Side-chain substitutions in a minibinder against a putative NUDIX hydrolase

The target was a putative hydrolase of the NUDIX family from Alphaproteobacteria. The site addressed by the binder combined nonpolar side chains on strands with proline-containing loops and several charged residues.

Target sequence: MSDSRRFPAQPLLGVSILCHRGDRVLLVRRGKQPFLGHWSLPGGLVELGETLRAAAERELLEETGVTAHLEGPVDVVDLIERGADGRIDAHFVLAVYTGPHSAGEPRAGDDADATAFVALDDLDALQTTPGTPARIRRLLGAG

Starting binder sequence: GLTPEEQREFERIEANYIRQSALARFYRAFVTDEEARARAQRDKDEATREAWRFLLRHMPAYLV

The binder had 64 residues, arranged as two helices and a C-terminal tail. Its first helix ran from target P34 and F35 toward target D124, its second passed target P130, L79 and E81, and its tail reached target F92. None of the binders was made or assayed, and all structures and outcomes were computed. Each candidate was built from and compared with the best design so far, termed the template.

There was reason to expect that the first substitution, E14L, made binding much weaker. In the first helix, binder E14 had rested against target F35 and hydrogen-bonded to its backbone. A leucine side chain cannot form that bond, which may explain the result, although the candidate could not be placed reliably on the target.

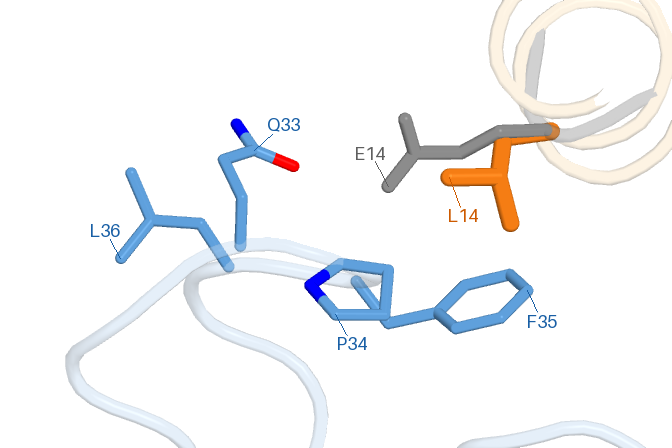
E14L, overlaid on the template's pose, with the old side chain in gray, the new one in orange and target Q33, P34, F35 and L36 in blue. Here and below, any dashes link polar atoms that lie close in one sampled model; the description keeps to bonds found in a majority of the models.

For E14D, predicted binding fell sharply, again without a dependable model of the complex. Aspartate kept the charge of glutamate but was one methylene shorter. Together with the leucine result, this suggested that the position needed both a hydrogen-bonding group and enough length to reach the backbone of target F35.

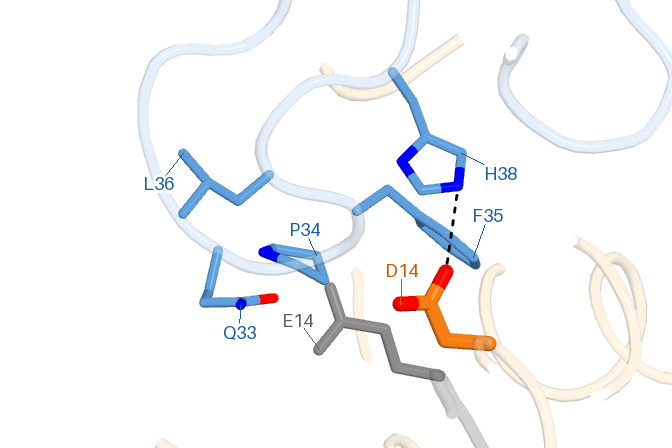
E14D beside target Q33, P34, F35, L36 and H38.

The binder was next altered by L55K, and its modelled grip was greatly loosened. Binder L55, in the second helix, had lain against target F35. No trustworthy pose emerged for the lysine variant, but burying a charge where leucine had covered an aromatic ring was plausibly costly.

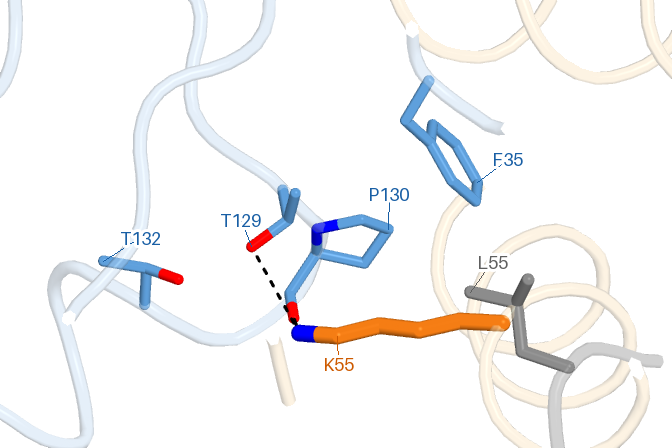
L55K with target F35, T129, P130 and T132.

With R53L, the binder was predicted to grip the target better, and this candidate became the template. The second-helix arginine had formed a salt bridge with target E81, whereas leucine simply lay against that residue. Elsewhere, binder Y17 gained contact with target T129, and binder R57 gained a backbone hydrogen bond with target R6 while losing its packing against target D89. The local change alone did not explain the gain.

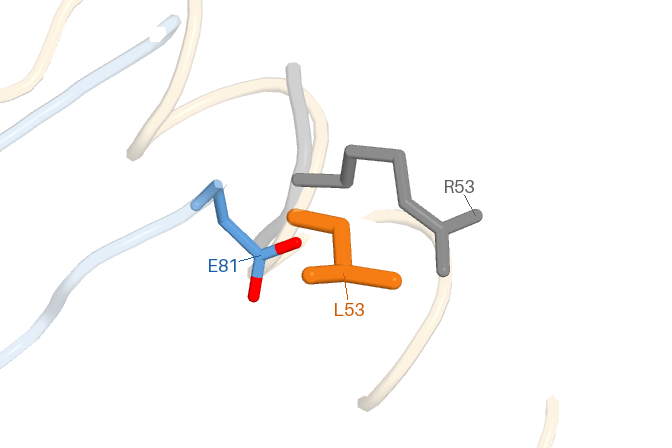
R53L opposite target E81.

The candidate carrying A29R/Y62A outperformed the template in predicted binding, and both substitutions were carried forward. Neither alanine nor arginine at binder position 29 touched the target consistently. In the tail, Y62 had contacted target R30 and P34, and alanine retained only P34. The tyrosine ring thus appeared dispensable, although the benefit could not be assigned to either substitution.

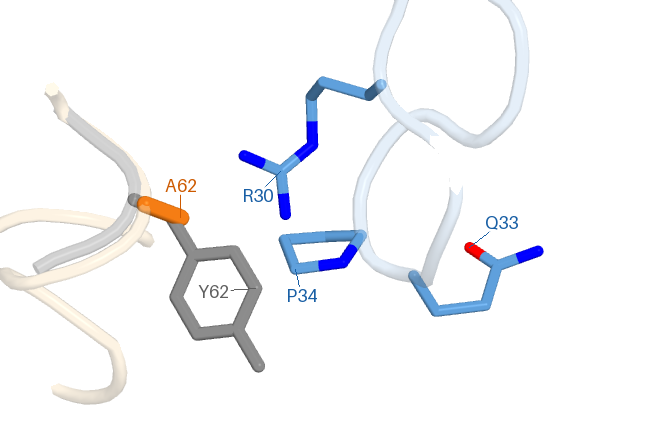
Y62A with target R30, Q33 and P34.

K44L/L53R/A61E was expected to strengthen binding, and it supplied the next template. Binder position 44 had no stable target contact before or after. The return of R53 restored the salt bridge with target E81, while tail position 61 exchanged a nonpolar contact with target L45 for a salt bridge with target R6. Charge pairing may have helped, but leucine had been preferred when position 53 was changed alone, so the arginine could not be given the credit.

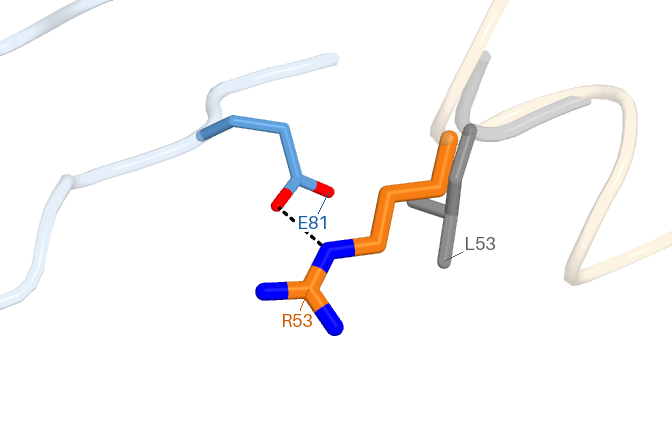
L53R opposite target E81.

In the case of E6F/H58N, computed binding dropped steeply. Binder E6 and H58 had both hydrogen-bonded to target S4, and H58 had also leaned on target R5. Neither replacement maintained a target contact. Releasing the target's N-terminal segment probably cost more than was saved by removing the repulsion between binder E6 and target D3.

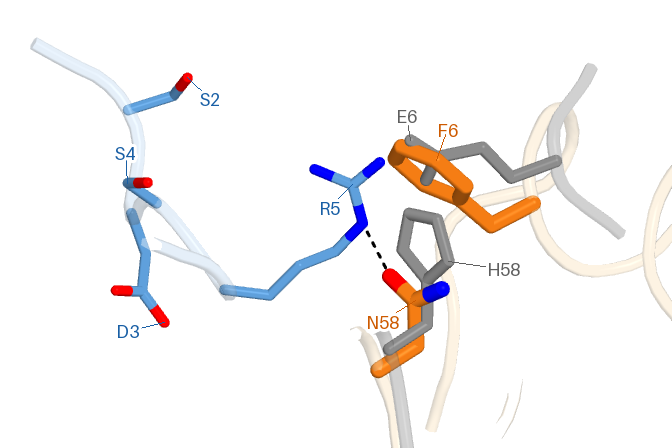
E6F/H58N near target S2, D3, S4 and R5.

The template was then modified by W52F/R57H/A62Y, which considerably loosened its predicted hold. Binder F52 lay against target P130 and G131 but lacked the tryptophan's hydrogen bond to the P130 backbone. Binder R57 had formed salt bridges with target E81 and D89, where histidine offered hydrogen bonds, and binder Y62 regained target R30. Placing a mostly neutral side chain against an acidic patch was a likely liability, though it was not examined alone.

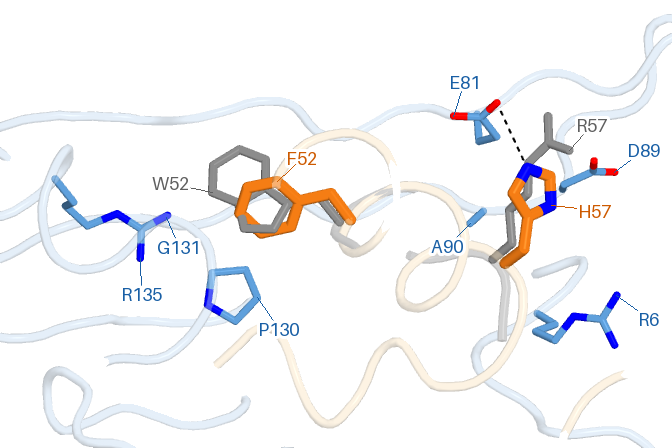
W52F/R57H among target R6, E81, D89, A90, P130, G131 and R135.

With P60L, the binder gripped the target far worse in the model. The tail proline had contacted target R6 and L12, and leucine kept only L12. The hydrogen bond between binder E6 and target S4 also disappeared. Because proline restricts the backbone, it may have held the tail in a shape suited to the target's N-terminal segment.

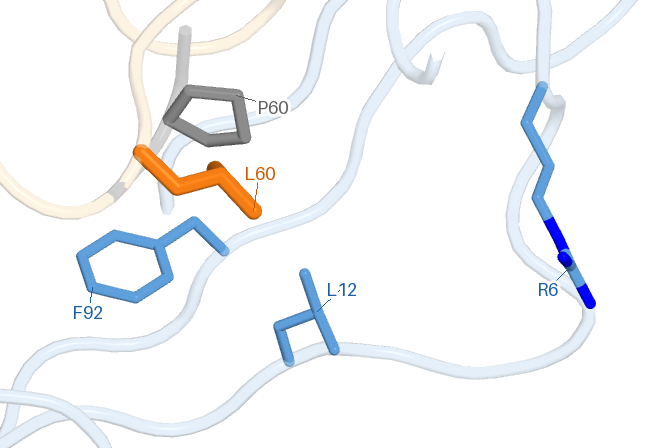
P60L with target R6, L12 and F92.

The binder bearing W52L surpassed the template in computed binding and replaced it. Leucine preserved the second helix's contact with target P130 while giving up the hydrogen bond to its backbone. That bond was evidently not essential, and a smaller aliphatic side chain may have fitted more easily against the proline ring.

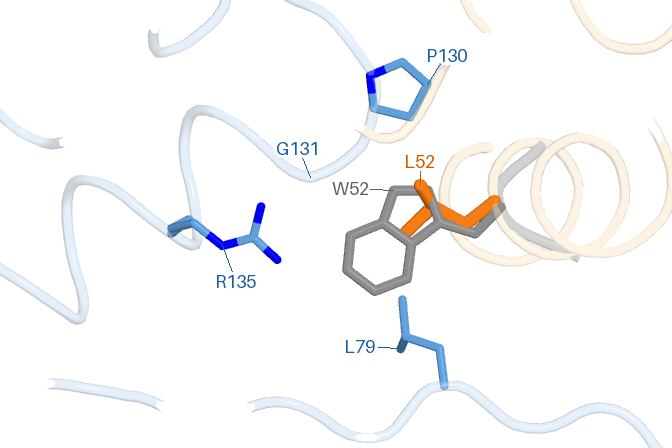
W52L with target L79, P130, G131 and R135.

There were grounds to expect much weaker binding from F10H/L56Y. Binder F10, in the first helix, had covered target P34 and F35, but histidine reached only P34. Binder L56 had nestled among target L79, E81, A90 and F92, of which tyrosine retained only L79. Binder R25 also lost target L126 and Q127. Both new side chains were more polar, and either could have disrupted a close nonpolar fit.

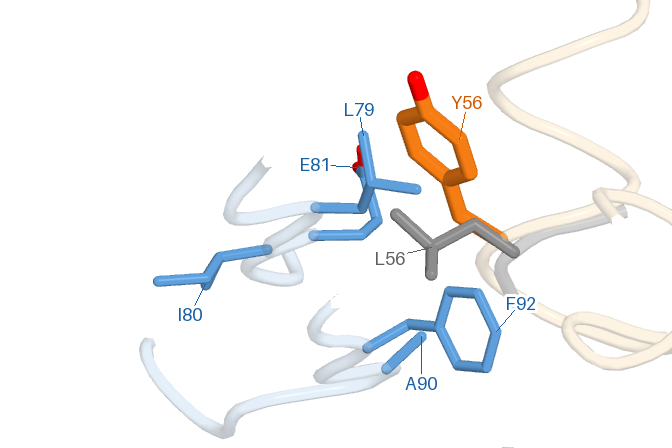
L56Y among target L79, I80, E81, A90 and F92.

For E6R/F10N/T48R, predicted binding went down markedly. Arginine at binder position 6 lost the hydrogen bond to target S4 and brought a positive charge near the target's own R6. Binder N10 hydrogen-bonded to target Q33 and kept P34 but left F35, while binder R48 touched target P130 as threonine had. Charge repulsion and lost aromatic packing were both plausible causes.

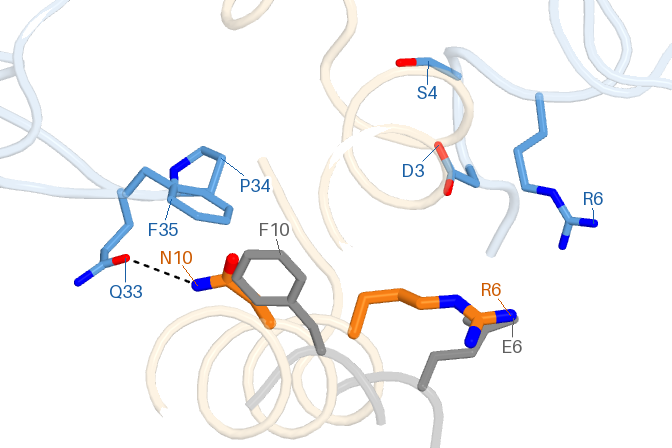
E6R/F10N near target D3, S4, R6, Q33, P34 and F35.

The binder was altered by L2R/R25S/R28M, and its predicted grip was thereby loosened. Binder L2 had only grazed target S4, and arginine made no lasting contact there. In the first helix, R25 had stretched along target D124, L126 and Q127, whereas serine merely hydrogen-bonded to the D124 backbone. R28M removed a salt bridge with target D124, along with an unfavorable approach to target R137. On balance, the long arginines seemed to suit this edge of the site.

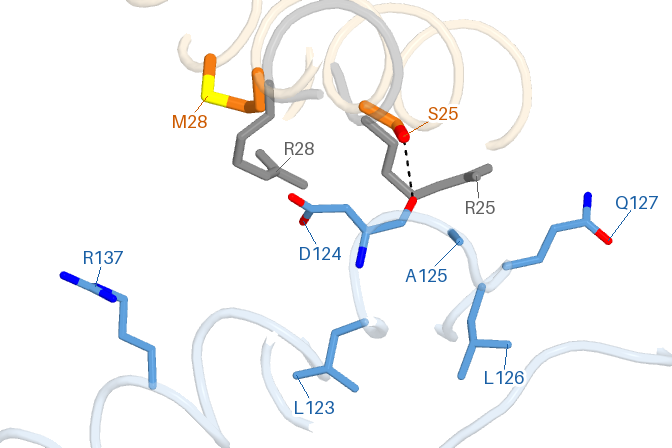
R25S/R28M beside target L123, D124, A125, L126, Q127 and R137.

With T48L/R53K, the binder was computed to hold the target much less well. Binder position 48 still met target P130, and binder K53 touched target E81 without forming the salt bridge. Binder R25 also withdrew from target L126 and Q127. Since R53L had earlier lost the same salt bridge without penalty, that loss alone was an unconvincing explanation.

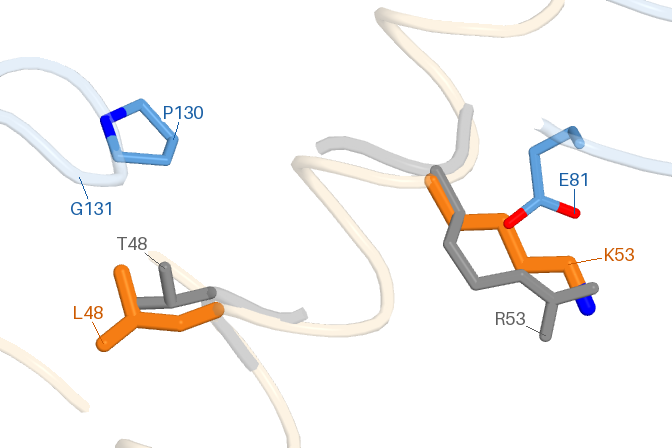
T48L/R53K with target E81, P130 and G131.

The candidate carrying L52Y/L56Y fell far short of the template in predicted binding. Binder Y52 kept target P130, reached target L79 and hydrogen-bonded to target R135 and the P130 backbone. Binder Y56 stayed on target A90 but moved from target L79, E81 and F92 to P8, L12, D89 and H91. The new contacts did not add up to an advantage, perhaps because tyrosine was too large for the space that L56 had filled.

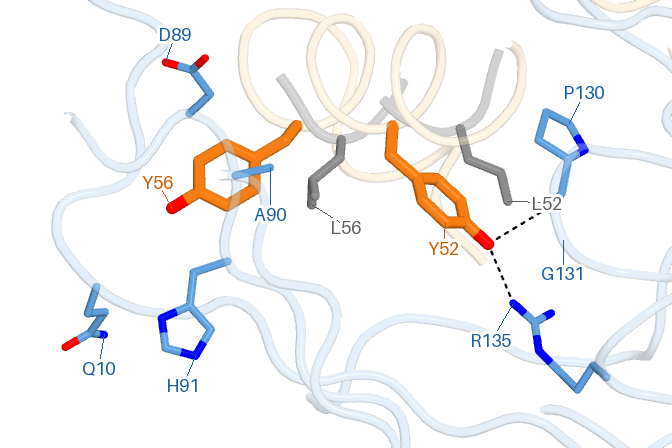
L52Y/L56Y with target Q10, D89, A90, H91, P130, G131 and R135.

Y17Q/P60Q was expected to weaken binding greatly. In the first helix, Y17 had contacted target F35, T129 and P130 and hydrogen-bonded to the backbone of target T128 and T129, thereby linking two loops. Binder P60 had rested on target R6 and L12. The candidate's placement was too uncertain to interpret, but glutamine could supply neither the aromatic surface nor the backbone constraint.

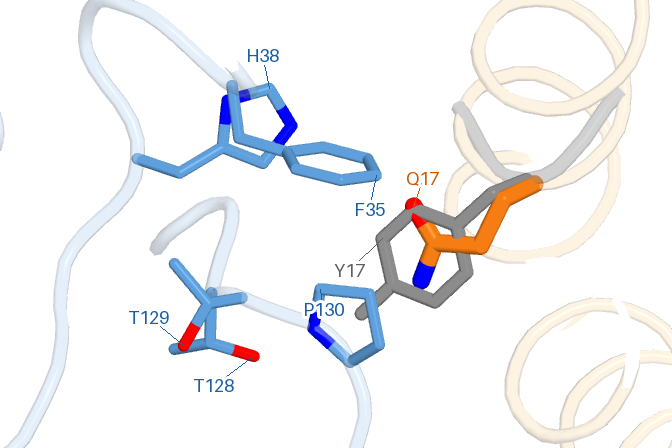
Y17Q, overlaid on the template's pose, with target F35, H38, T128, T129 and P130.

As for Y17N/L63M, modelled binding declined severely, and no reliable arrangement of the complex was found. Asparagine was probably too short to span target F35 and P130 as tyrosine had. Methionine was a milder replacement for binder L63, which had touched target F92, but its share of the effect could not be separated.

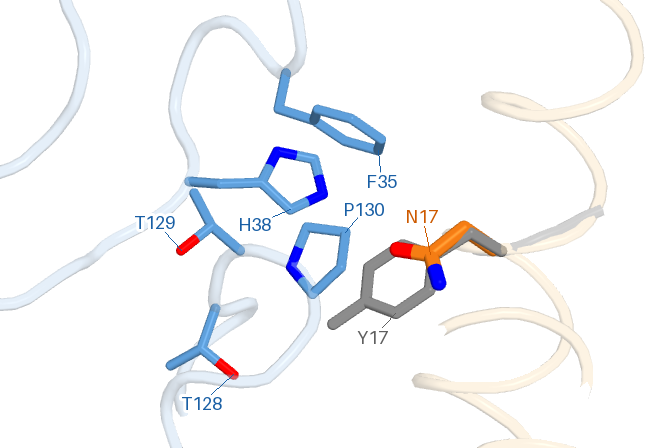
Y17N, superimposed on the template's pose, with target F35, H38, T128, T129 and P130.

The template was changed by P60I, which loosened its computed grip. Isoleucine kept target L12 and gained target F92 but lost target R6, and binder R25 lost its hydrogen bond to the backbone of target L126. The penalty was milder than that of P60L on an earlier template, possibly owing to the F92 contact, yet neither aliphatic residue matched proline.

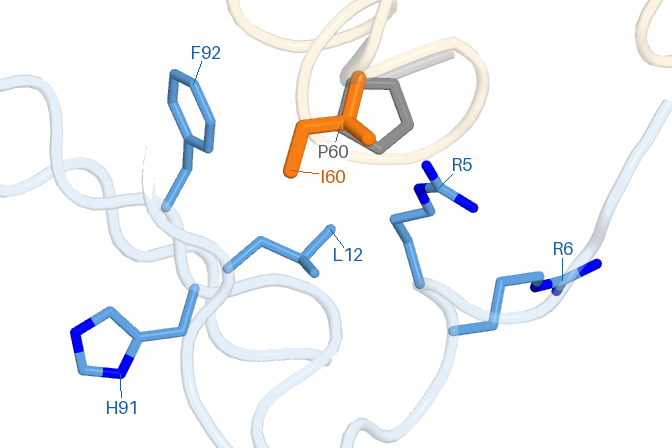
P60I among target R5, R6, L12, H91 and F92.

The binder bearing A51Y/R53K substantially underperformed the template in predicted binding. In the second helix, A51 had sat against target P130, whereas tyrosine met target F35, from which binder F10 and E14 lost their packing. Binder K53 retained the salt bridge with target E81 this time. The large ring may have crowded the first helix away from target F35, although a cost from the lysine could not be excluded.

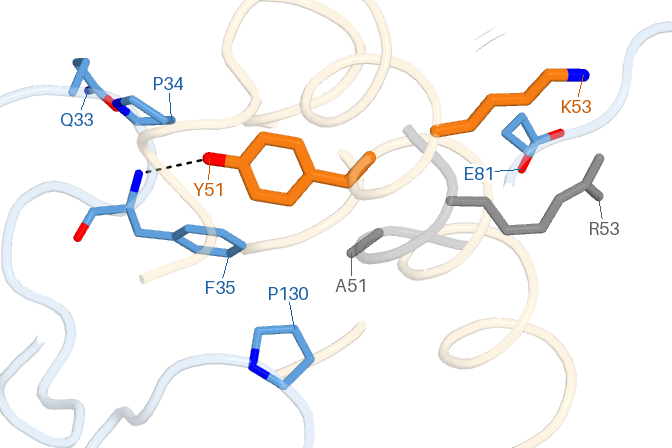
A51Y/R53K with target Q33, P34, F35, E81 and P130.

The best design overall was therefore the template established by W52L. It differed from the start by A29R/K44L/W52L/A61E/Y62A, position 53 having returned to arginine. It was predicted to bind far better than the starting binder, and its interface was modelled with confidence.

Final binder sequence: GLTPEEQREFERIEANYIRQSALARFYRRFVTDEEARARAQRDLDEATREALRFLLRHMPEALV

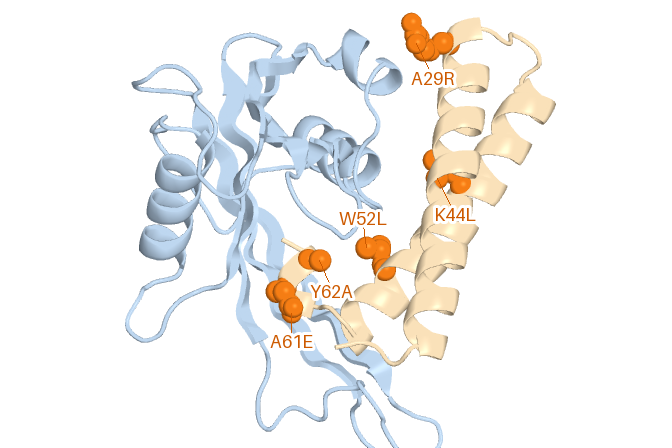
The whole final complex, with the target in pale blue, the binder in pale orange and the side chains that differ from the start as orange spheres.

Taken together, the predictions favored a binder that fitted closely around target P34, F35 and P130. Single substitutions supported a glutamate at binder position 14, long enough to reach the target backbone, and a nonpolar leucine at 55, and they preferred leucine to tryptophan at 52. Combined substitutions suggested, less directly, phenylalanine at 10, tyrosine at 17, a small residue at 51 and leucine at 56, the last lying against target L79, A90 and F92. In the tail, proline was preferred at 60, while alanine sufficed at 62.

Around this center, the favored designs placed binder R25 and R28 by target D124, binder R57 by target E81 and D89, and binder E61 by target R6, with binder E6 and H58 hydrogen-bonding to target S4. These preferences also rested on combined substitutions, and binder position 53 accommodated either arginine or leucine. The predictions disfavored candidates that shortened or removed the acid at 14, put a charge at 55, introduced tyrosine at 51 or 56, replaced the proline at 60, or exchanged the aromatic residues at 10 and 17 for smaller polar ones.